The target is ribosome-binding factor A from Bacteroidales; the sequence shown may be one domain of it.

Target sequence: MENTRLNRIERLLQKELGDMFIHVSSTFKGTILSVSEVRISPDLSVAKAYISVFPQSQSEYVIETLKNSSRSIRYELGKRIKNQVRVIPELIFKLDETLDKLETIDRLLAIDRDAVNAAEENDSEPQKD

Starting minibinder, 64 residues: SLAEIILRLYKAVERNPNIIIKDIKKMKGDDPELKKTLKEFKKLRKKVKRRHRRYKKYVKRRNQ

Structure prediction before any mutation:
């Protein structure tokens, strides 16, 4: 099934890019980066690699550096996976914004808590001013 | 529901830290700045897990 083949290639790319980036971490002093997900086009020509960066303040610097190094990274990737794929995809680096969802959670909690407070506003802890 | 959306967001946020910690274990060097950053990252992960657990309890009590 085509999805199974694409999934295997995505996991291969995620693993190999992740291993390559262990050595790149020395370029970004005090910064953790990881490949959280790879999505590949059905024709295998383009792969989007989602990069997790911590601390978050380093995110733009890391992504810009990876984008500027895209050809060099693709060359090294190709040497690692040459025998497992026929085409080495072009690499597009995207920032993984999963941690930004904490801010979304905080906003939604405020809404949910207000709804609960409104429903329980029967003076369960009254302030008789 | 809003509770289901919040629970899914917590689950998504927890997934990312687990991937990063697994990759860090492969590192062989002793970089003091990286170790400090990893300590901060682990604190964030524990905080998210605790907040998620508390919210699950809150939702369960509300639905009784």

Every structure and every outcome described here is computed, and no binding has been measured.

## Design 1: A12E

Position 12 lies in the binder's helix 1. What happens when its small, uncharged alanine gives way to a longer, negatively charged glutamate?

Prediction: the design is predicted to bind more tightly than the starting binder, and it becomes the baseline. Ala12 only grazes the target's Thr98 and Lys101, whereas Glu12 forms a salt bridge with Lys101. The likely reason is charge: an acid suits a spot beside a lysine. Elsewhere, the binder's Tyr58 gains a hydrogen bond to the backbone of the target's Ala115 and packs against Ala115 and Ala118, which may also contribute.

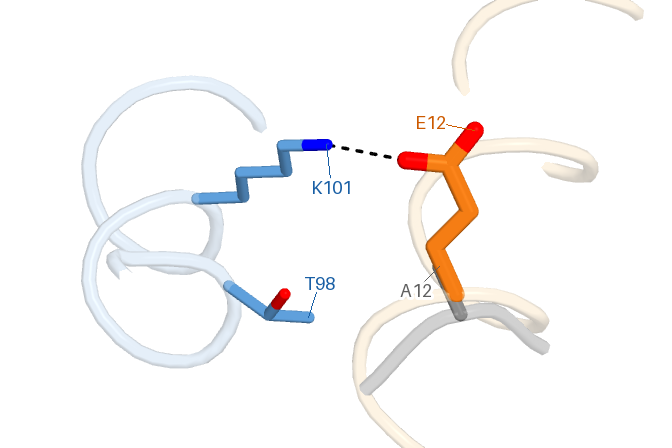
A12E in close-up, with the old side chain in gray, the new one in orange, and the target's Thr98 and Lys101 in blue. Here and below, any dashes link polar atoms that lie close in one sampled model; a bond that most other predictions lack is treated as absent in the text.

## Design 2: N16V

One helical turn further along helix 1 is Asn16. Is this a place for a polar side chain, or for a nonpolar one such as valine?

Prediction: the replacement is predicted to be beneficial, and the baseline now carries V16 as well as E12. Asn16 hydrogen-bonds to the target's Ser52 and Asp96 while resting on Thr98 and Leu99. Val16 gives up both hydrogen bonds and keeps the packing. A plausible inference is that a nonpolar side chain fits here because it has no polar group to strip of water. Nearby contacts shift too: the binder's Arg15 gains a hydrogen bond to the backbone of Ser36, while Thr37 loses one to the backbone of Gly30.

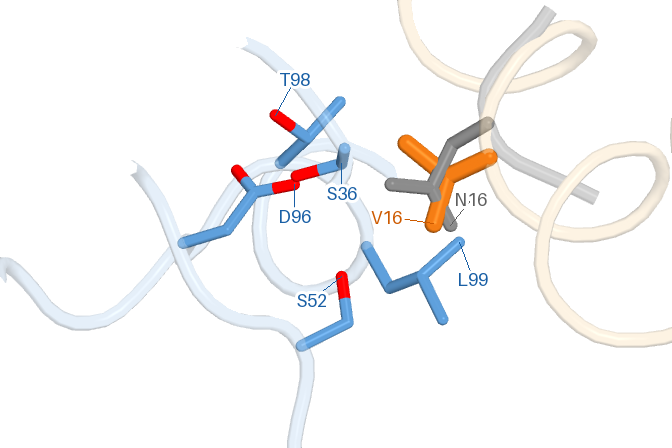
N16V in close-up, with the target's Ser52, Asp96, Thr98 and Leu99.

## Design 3: Y10F + V16T + T37I

Three replacements arrive together: tyrosine to phenylalanine at 10 and valine to threonine at 16, both in helix 1, and threonine to isoleucine at 37 in helix 2. Can the binder absorb all three?

Prediction: this is a poorer predicted binder, so the baseline stays as it was. Phe10 still packs on the target's Ile105, and Ile37 still packs on Ile32 and Phe54, just as their predecessors do. Thr16 gains a hydrogen bond to Asp96 and keeps Leu99 but loses its packing on Thr98. The binder's Val48 also loses its contact with Leu102. The lost packing may matter, but the three replacements are not separated, so none can be blamed alone.

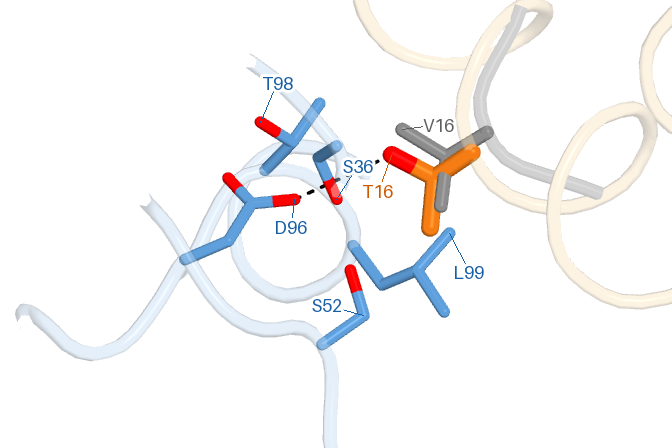
V16T, one of the three replacements, in close-up with the target's Asp96, Thr98 and Leu99.

## Design 4: I5T

Near the start of helix 1, Ile5 is a greasy side chain. Does it matter if a smaller, more polar threonine stands there?

Prediction: the replacement is predicted to be neutral, and the baseline is unchanged. Both Ile5 and Thr5 make only marginal contact with the target's Leu108. With so little touching the target, the identity of this side chain probably counts for little.

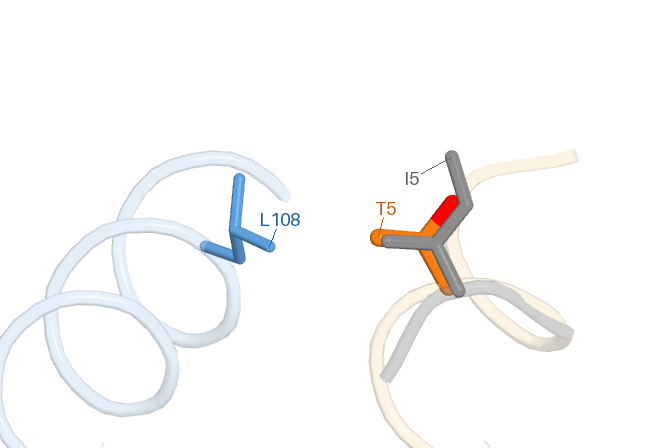
I5T in close-up, with the target's Leu108.

## Design 5: P32K

Pro32 sits in helix 2. What does a long, positively charged lysine do in its place?

Prediction: predicted affinity stays about the same, and the baseline is kept. Neither Pro32 nor Lys32 holds a lasting contact with the target, which probably explains why the exchange has little effect.

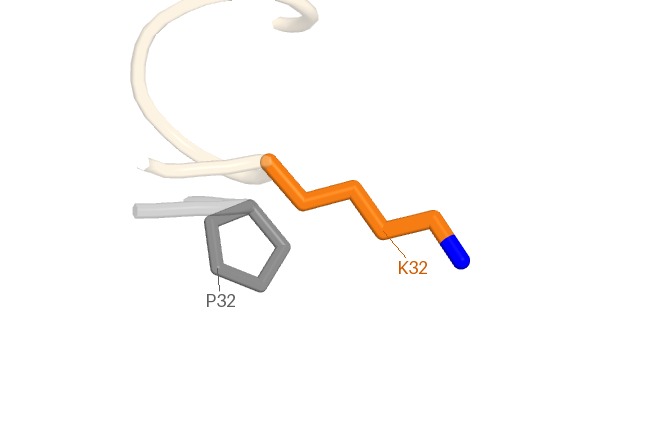
P32K in close-up, with no target residue close enough to be drawn.

## Design 6: I6T

Next door to position 5 in helix 1 is Ile6. Will threonine do here as well?

Prediction: the replacement is predicted to be deleterious, so Ile6 stays in the baseline. Ile6 packs on the target's Leu108 and Leu109. Thr6 has only glancing contact with those two and with Ile105, although the binder's Leu9 picks up packing on Thr104. The likely cause is that threonine is smaller and more polar, a poor match for a leucine-rich surface.

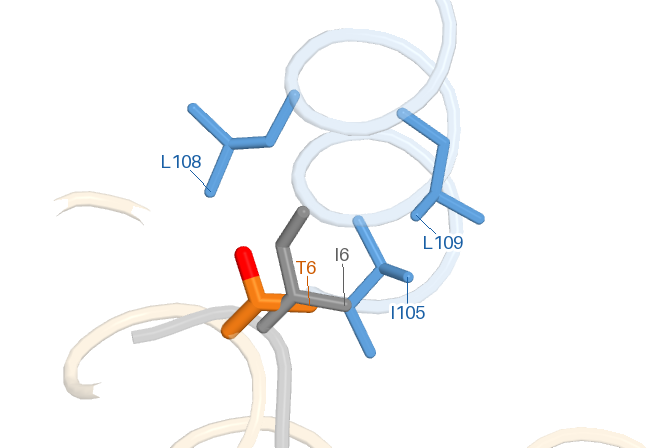
I6T in close-up, with the target's Ile105, Leu108 and Leu109.

## Design 7: K26R

Towards the far end of helix 1, Lys26 carries a positive charge. Is arginine, with the same charge on a different head group, any different?

Prediction: the two are predicted to bind about equally well, and the baseline keeps Lys26. Lysine and arginine alike form a salt bridge with the target's Asp19 and pack on Ile22. The shared positive charge probably makes them interchangeable here.

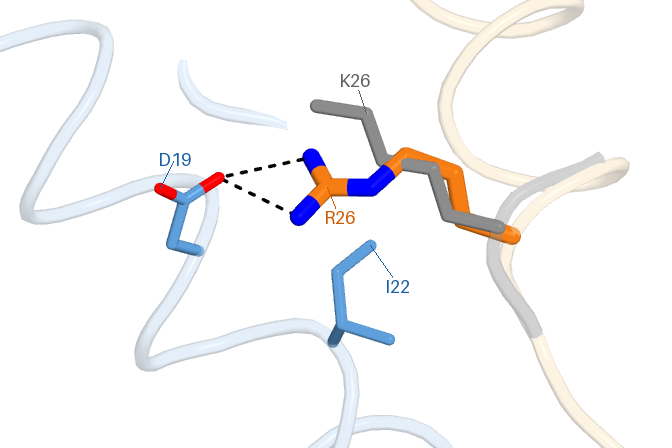
K26R in close-up, with the target's Asp19 and Ile22.

## Design 8: L34M

In helix 2, Leu34 could become methionine, which is also nonpolar but unbranched. Does the shape matter?

Prediction: no real change in predicted affinity, and the baseline stands. Leu34 packs on the target's Ile32, while Met34 packs on Gly30 instead. One nonpolar contact seems to stand in for the other.

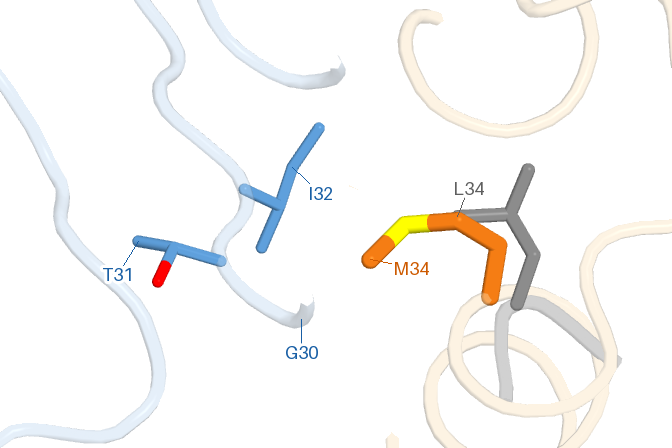
L34M in close-up, with the target's Gly30 and Ile32.

## Design 9: K57E

Lys57 is in helix 2, and glutamate would reverse its charge. Does the target notice?

Prediction: the replacement is predicted to be neutral, and the baseline is retained. Neither side chain makes a steady contact with the target, so the reversed charge has no clear partner to attract or repel. The binder's Leu2 gains packing on Ile111, without a visible gain overall.

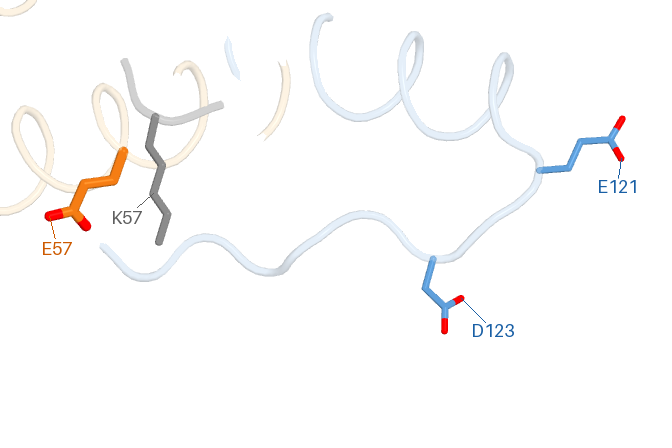
K57E in close-up, with the target's Glu121 and Asp123.

## Design 10: L2I

Leu2 opens helix 1. Isoleucine has the same number of atoms in a different arrangement; does that alter the fit?

Prediction: the design is predicted to bind about as tightly as the baseline, which does not change. Leu2 packs on the target's Leu108 and Asp112; Ile2 keeps both and adds Ile111. Elsewhere, the binder's Arg62 gains packing on Val116 while Ile20 loses Ser52. Similar size and greasiness probably account for the similar result.

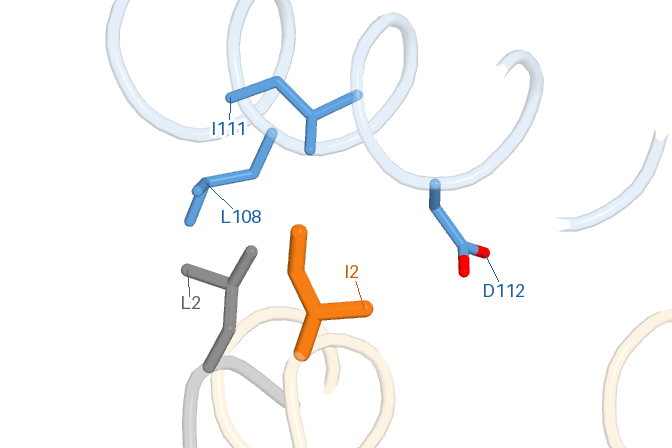
L2I in close-up, with the target's Leu108, Ile111 and Asp112.

## Design 11: Y58F

Phenylalanine is tyrosine without its hydroxyl group. Is that hydroxyl needed at position 58 in helix 2?

Prediction: the loss is predicted to be neutral, and Tyr58 remains in the baseline. Tyr58 touches the target's Asp112 only lightly, and Phe58 does the same with Asp112 and Val116. The hydroxyl therefore appears to add little.

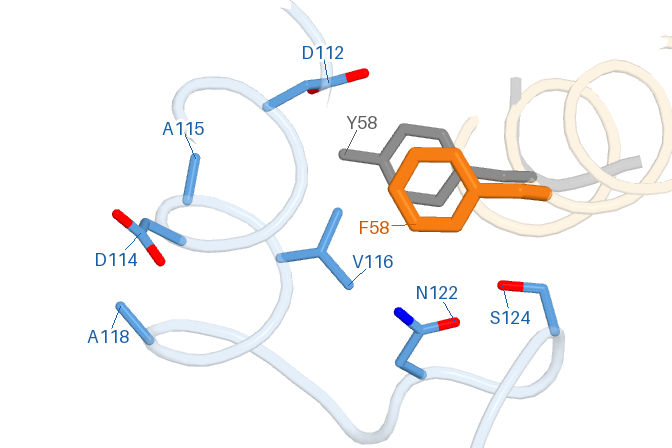
Y58F in close-up, with the target's Asp112, Ala115 and Val116 among the residues drawn.

## Design 12: I6L

Back to position 6 in helix 1, this time with leucine, which is as nonpolar as isoleucine. Is greasiness all that this site asks for?

Prediction: this is a poorer predicted binder, and the baseline keeps Ile6. Leu6 still packs on the target's Leu108 and Leu109 and even adds Ile105. The contacts do not explain the decline. Leucine branches at a different point, so a subtler matter of shape is possible.

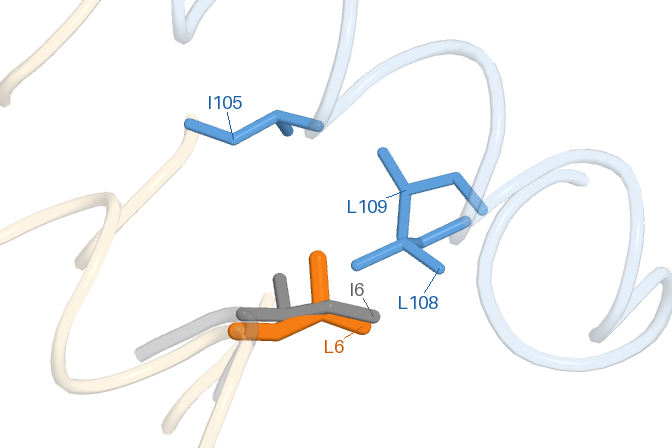
I6L in close-up, with the target's Ile105, Leu108 and Leu109.

## Design 13: V13A + P17L + K26R

Three replacements in helix 1: a smaller side chain at 13, leucine for proline at 17, and arginine for lysine at 26. What do they do as a set?

Prediction: predicted affinity increases, and all three join the baseline. Val13 packs on the target's Thr98, Lys101 and Leu102; Ala13 keeps only Leu102. Leu17 packs on Leu99, as Pro17 does, and Arg26 keeps the salt bridge with Asp19 and the packing on Ile22. Glu12 loses its salt bridge with Lys101, and the binder's Leu44 trades Leu99 for Leu102. Contacts alone do not account for the gain. K26R by itself is neutral in the earlier design, so the other two, singly or together, are likelier sources. Leucine generally suits a helix better than proline, which may help.

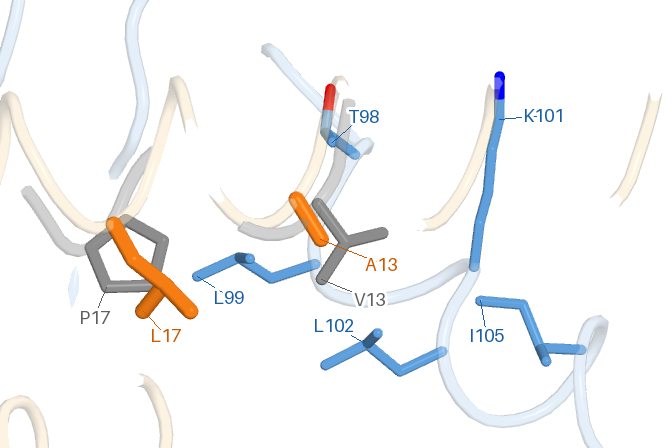
V13A and P17L in close-up, with the target's Thr98, Leu99, Lys101 and Leu102.

## Design 14: V16F + R26Y + K43Y

Now three aromatic side chains come in at once: at 16 and 26 in helix 1, and at 43 in helix 2. Is there room for them?

Prediction: the design is predicted to bind far more weakly, and the baseline stays put. In the baseline, Val16 packs on the target's Thr98 and Leu99, Arg26 pairs with Asp19 and packs on Ile22, and Lys43 has no steady contact. With the replacements, the model no longer places the binder reliably, so no new contacts can be read. The bulk at 16 and the lost charge at 26 are both possible causes, but this design cannot separate them.

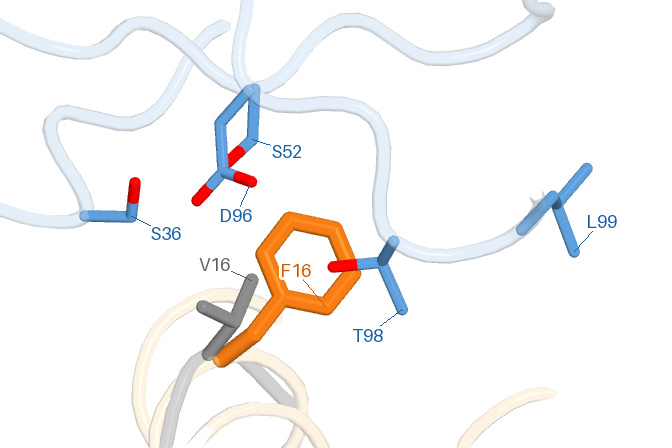
V16F, one of the three replacements, in close-up with the target's Asp96, Thr98 and Leu99.

## Design 15: R51H

Arg51, in helix 2, is long and positively charged. Can the shorter histidine replace it?

Prediction: the replacement is predicted to be neutral, with the baseline unchanged. Arg51 forms a salt bridge with the target's Asp106, and His51 makes no steady contact at all. The binder's Leu34 also loses its packing on Ile32. That salt bridge therefore seems to add little to predicted binding.

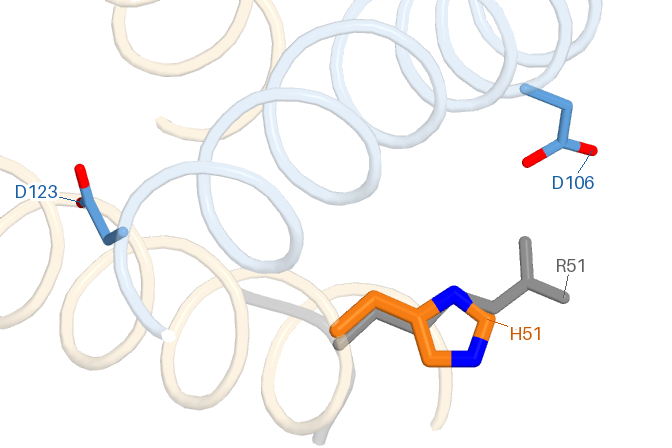
R51H in close-up, with the target's Asp106 and Asp123.

## Design 16: K43F

What if position 43 in helix 2 takes an aromatic side chain on its own, here phenylalanine?

Prediction: predicted affinity is essentially unchanged, and the baseline keeps Lys43. Neither Lys43 nor Phe43 has a steady contact with the target, which fits the flat result. It also hints that K43Y was not the main problem in the earlier aromatic trio, though tyrosine itself is not tested alone.

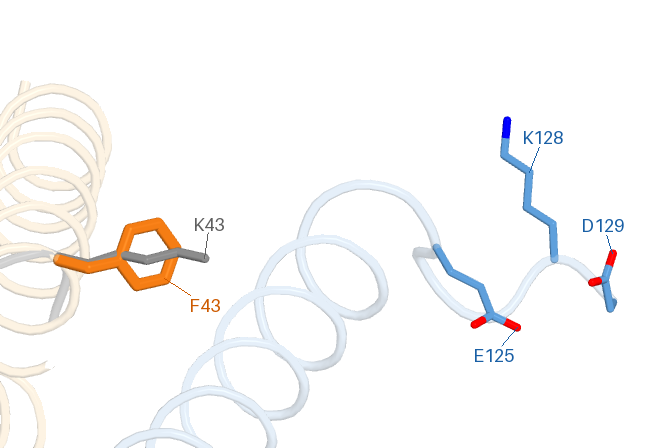
K43F in close-up, with the target's Glu125, Lys128 and Asp129.

The overall best is the baseline left standing, the starting binder with A12E + N16V + V13A + P17L + K26R. It is predicted to bind far more tightly than the start.

Final sequence: SLAEIILRLYKEAERVLNIIIKDIKRMKGDDPELKKTLKEFKKLRKKVKRRHRRYKKYVKRRNQ

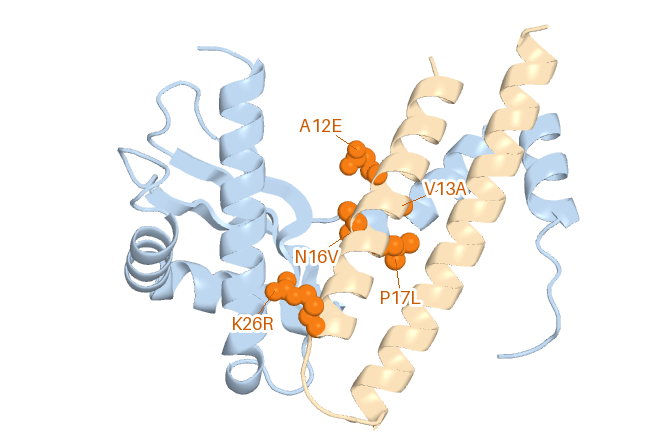
The whole final complex, with the target in pale blue, the binder in pale orange, and the side chains that differ from the start as orange spheres.

## What this target wants from a binder

The predictions favor a nonpolar face on helix 1. Leu2, Ile6, Leu9, Tyr10, Ala13, Val16 and Leu17 meet a target surface that includes Leu99, Leu102, Ile105 and Leu108. Position 6 is the most particular: isoleucine is favored over both threonine and leucine. At 16, valine is favored over asparagine; threonine and phenylalanine appear only in losing combinations, so the case against them is suggestive. Alanine at 13 and leucine at 17 arrive together in a better design, and their shares are unknown.

Charge helps in places. A positive side chain at 26, lysine or arginine, suits the target's Asp19. Glutamate at 12 is favored when introduced beside Lys101, though its salt bridge is absent from the final model. The Arg51 bridge to Asp106 looks dispensable.

On helix 2, Leu34, Thr37, Phe41, Leu44 and Val48 pack against Ile32, Phe54 and Leu102. Methionine is tolerated at 34, but most of these positions are untested alone. Positions 5, 32, 43, 57 and 58 have little steady contact and tolerate the single replacements tried.

What the predictions advise against is weakening the nonpolar contact at 6, trading packing for polar bonds at 16, and bringing in bulky aromatics at 16 and 26 together.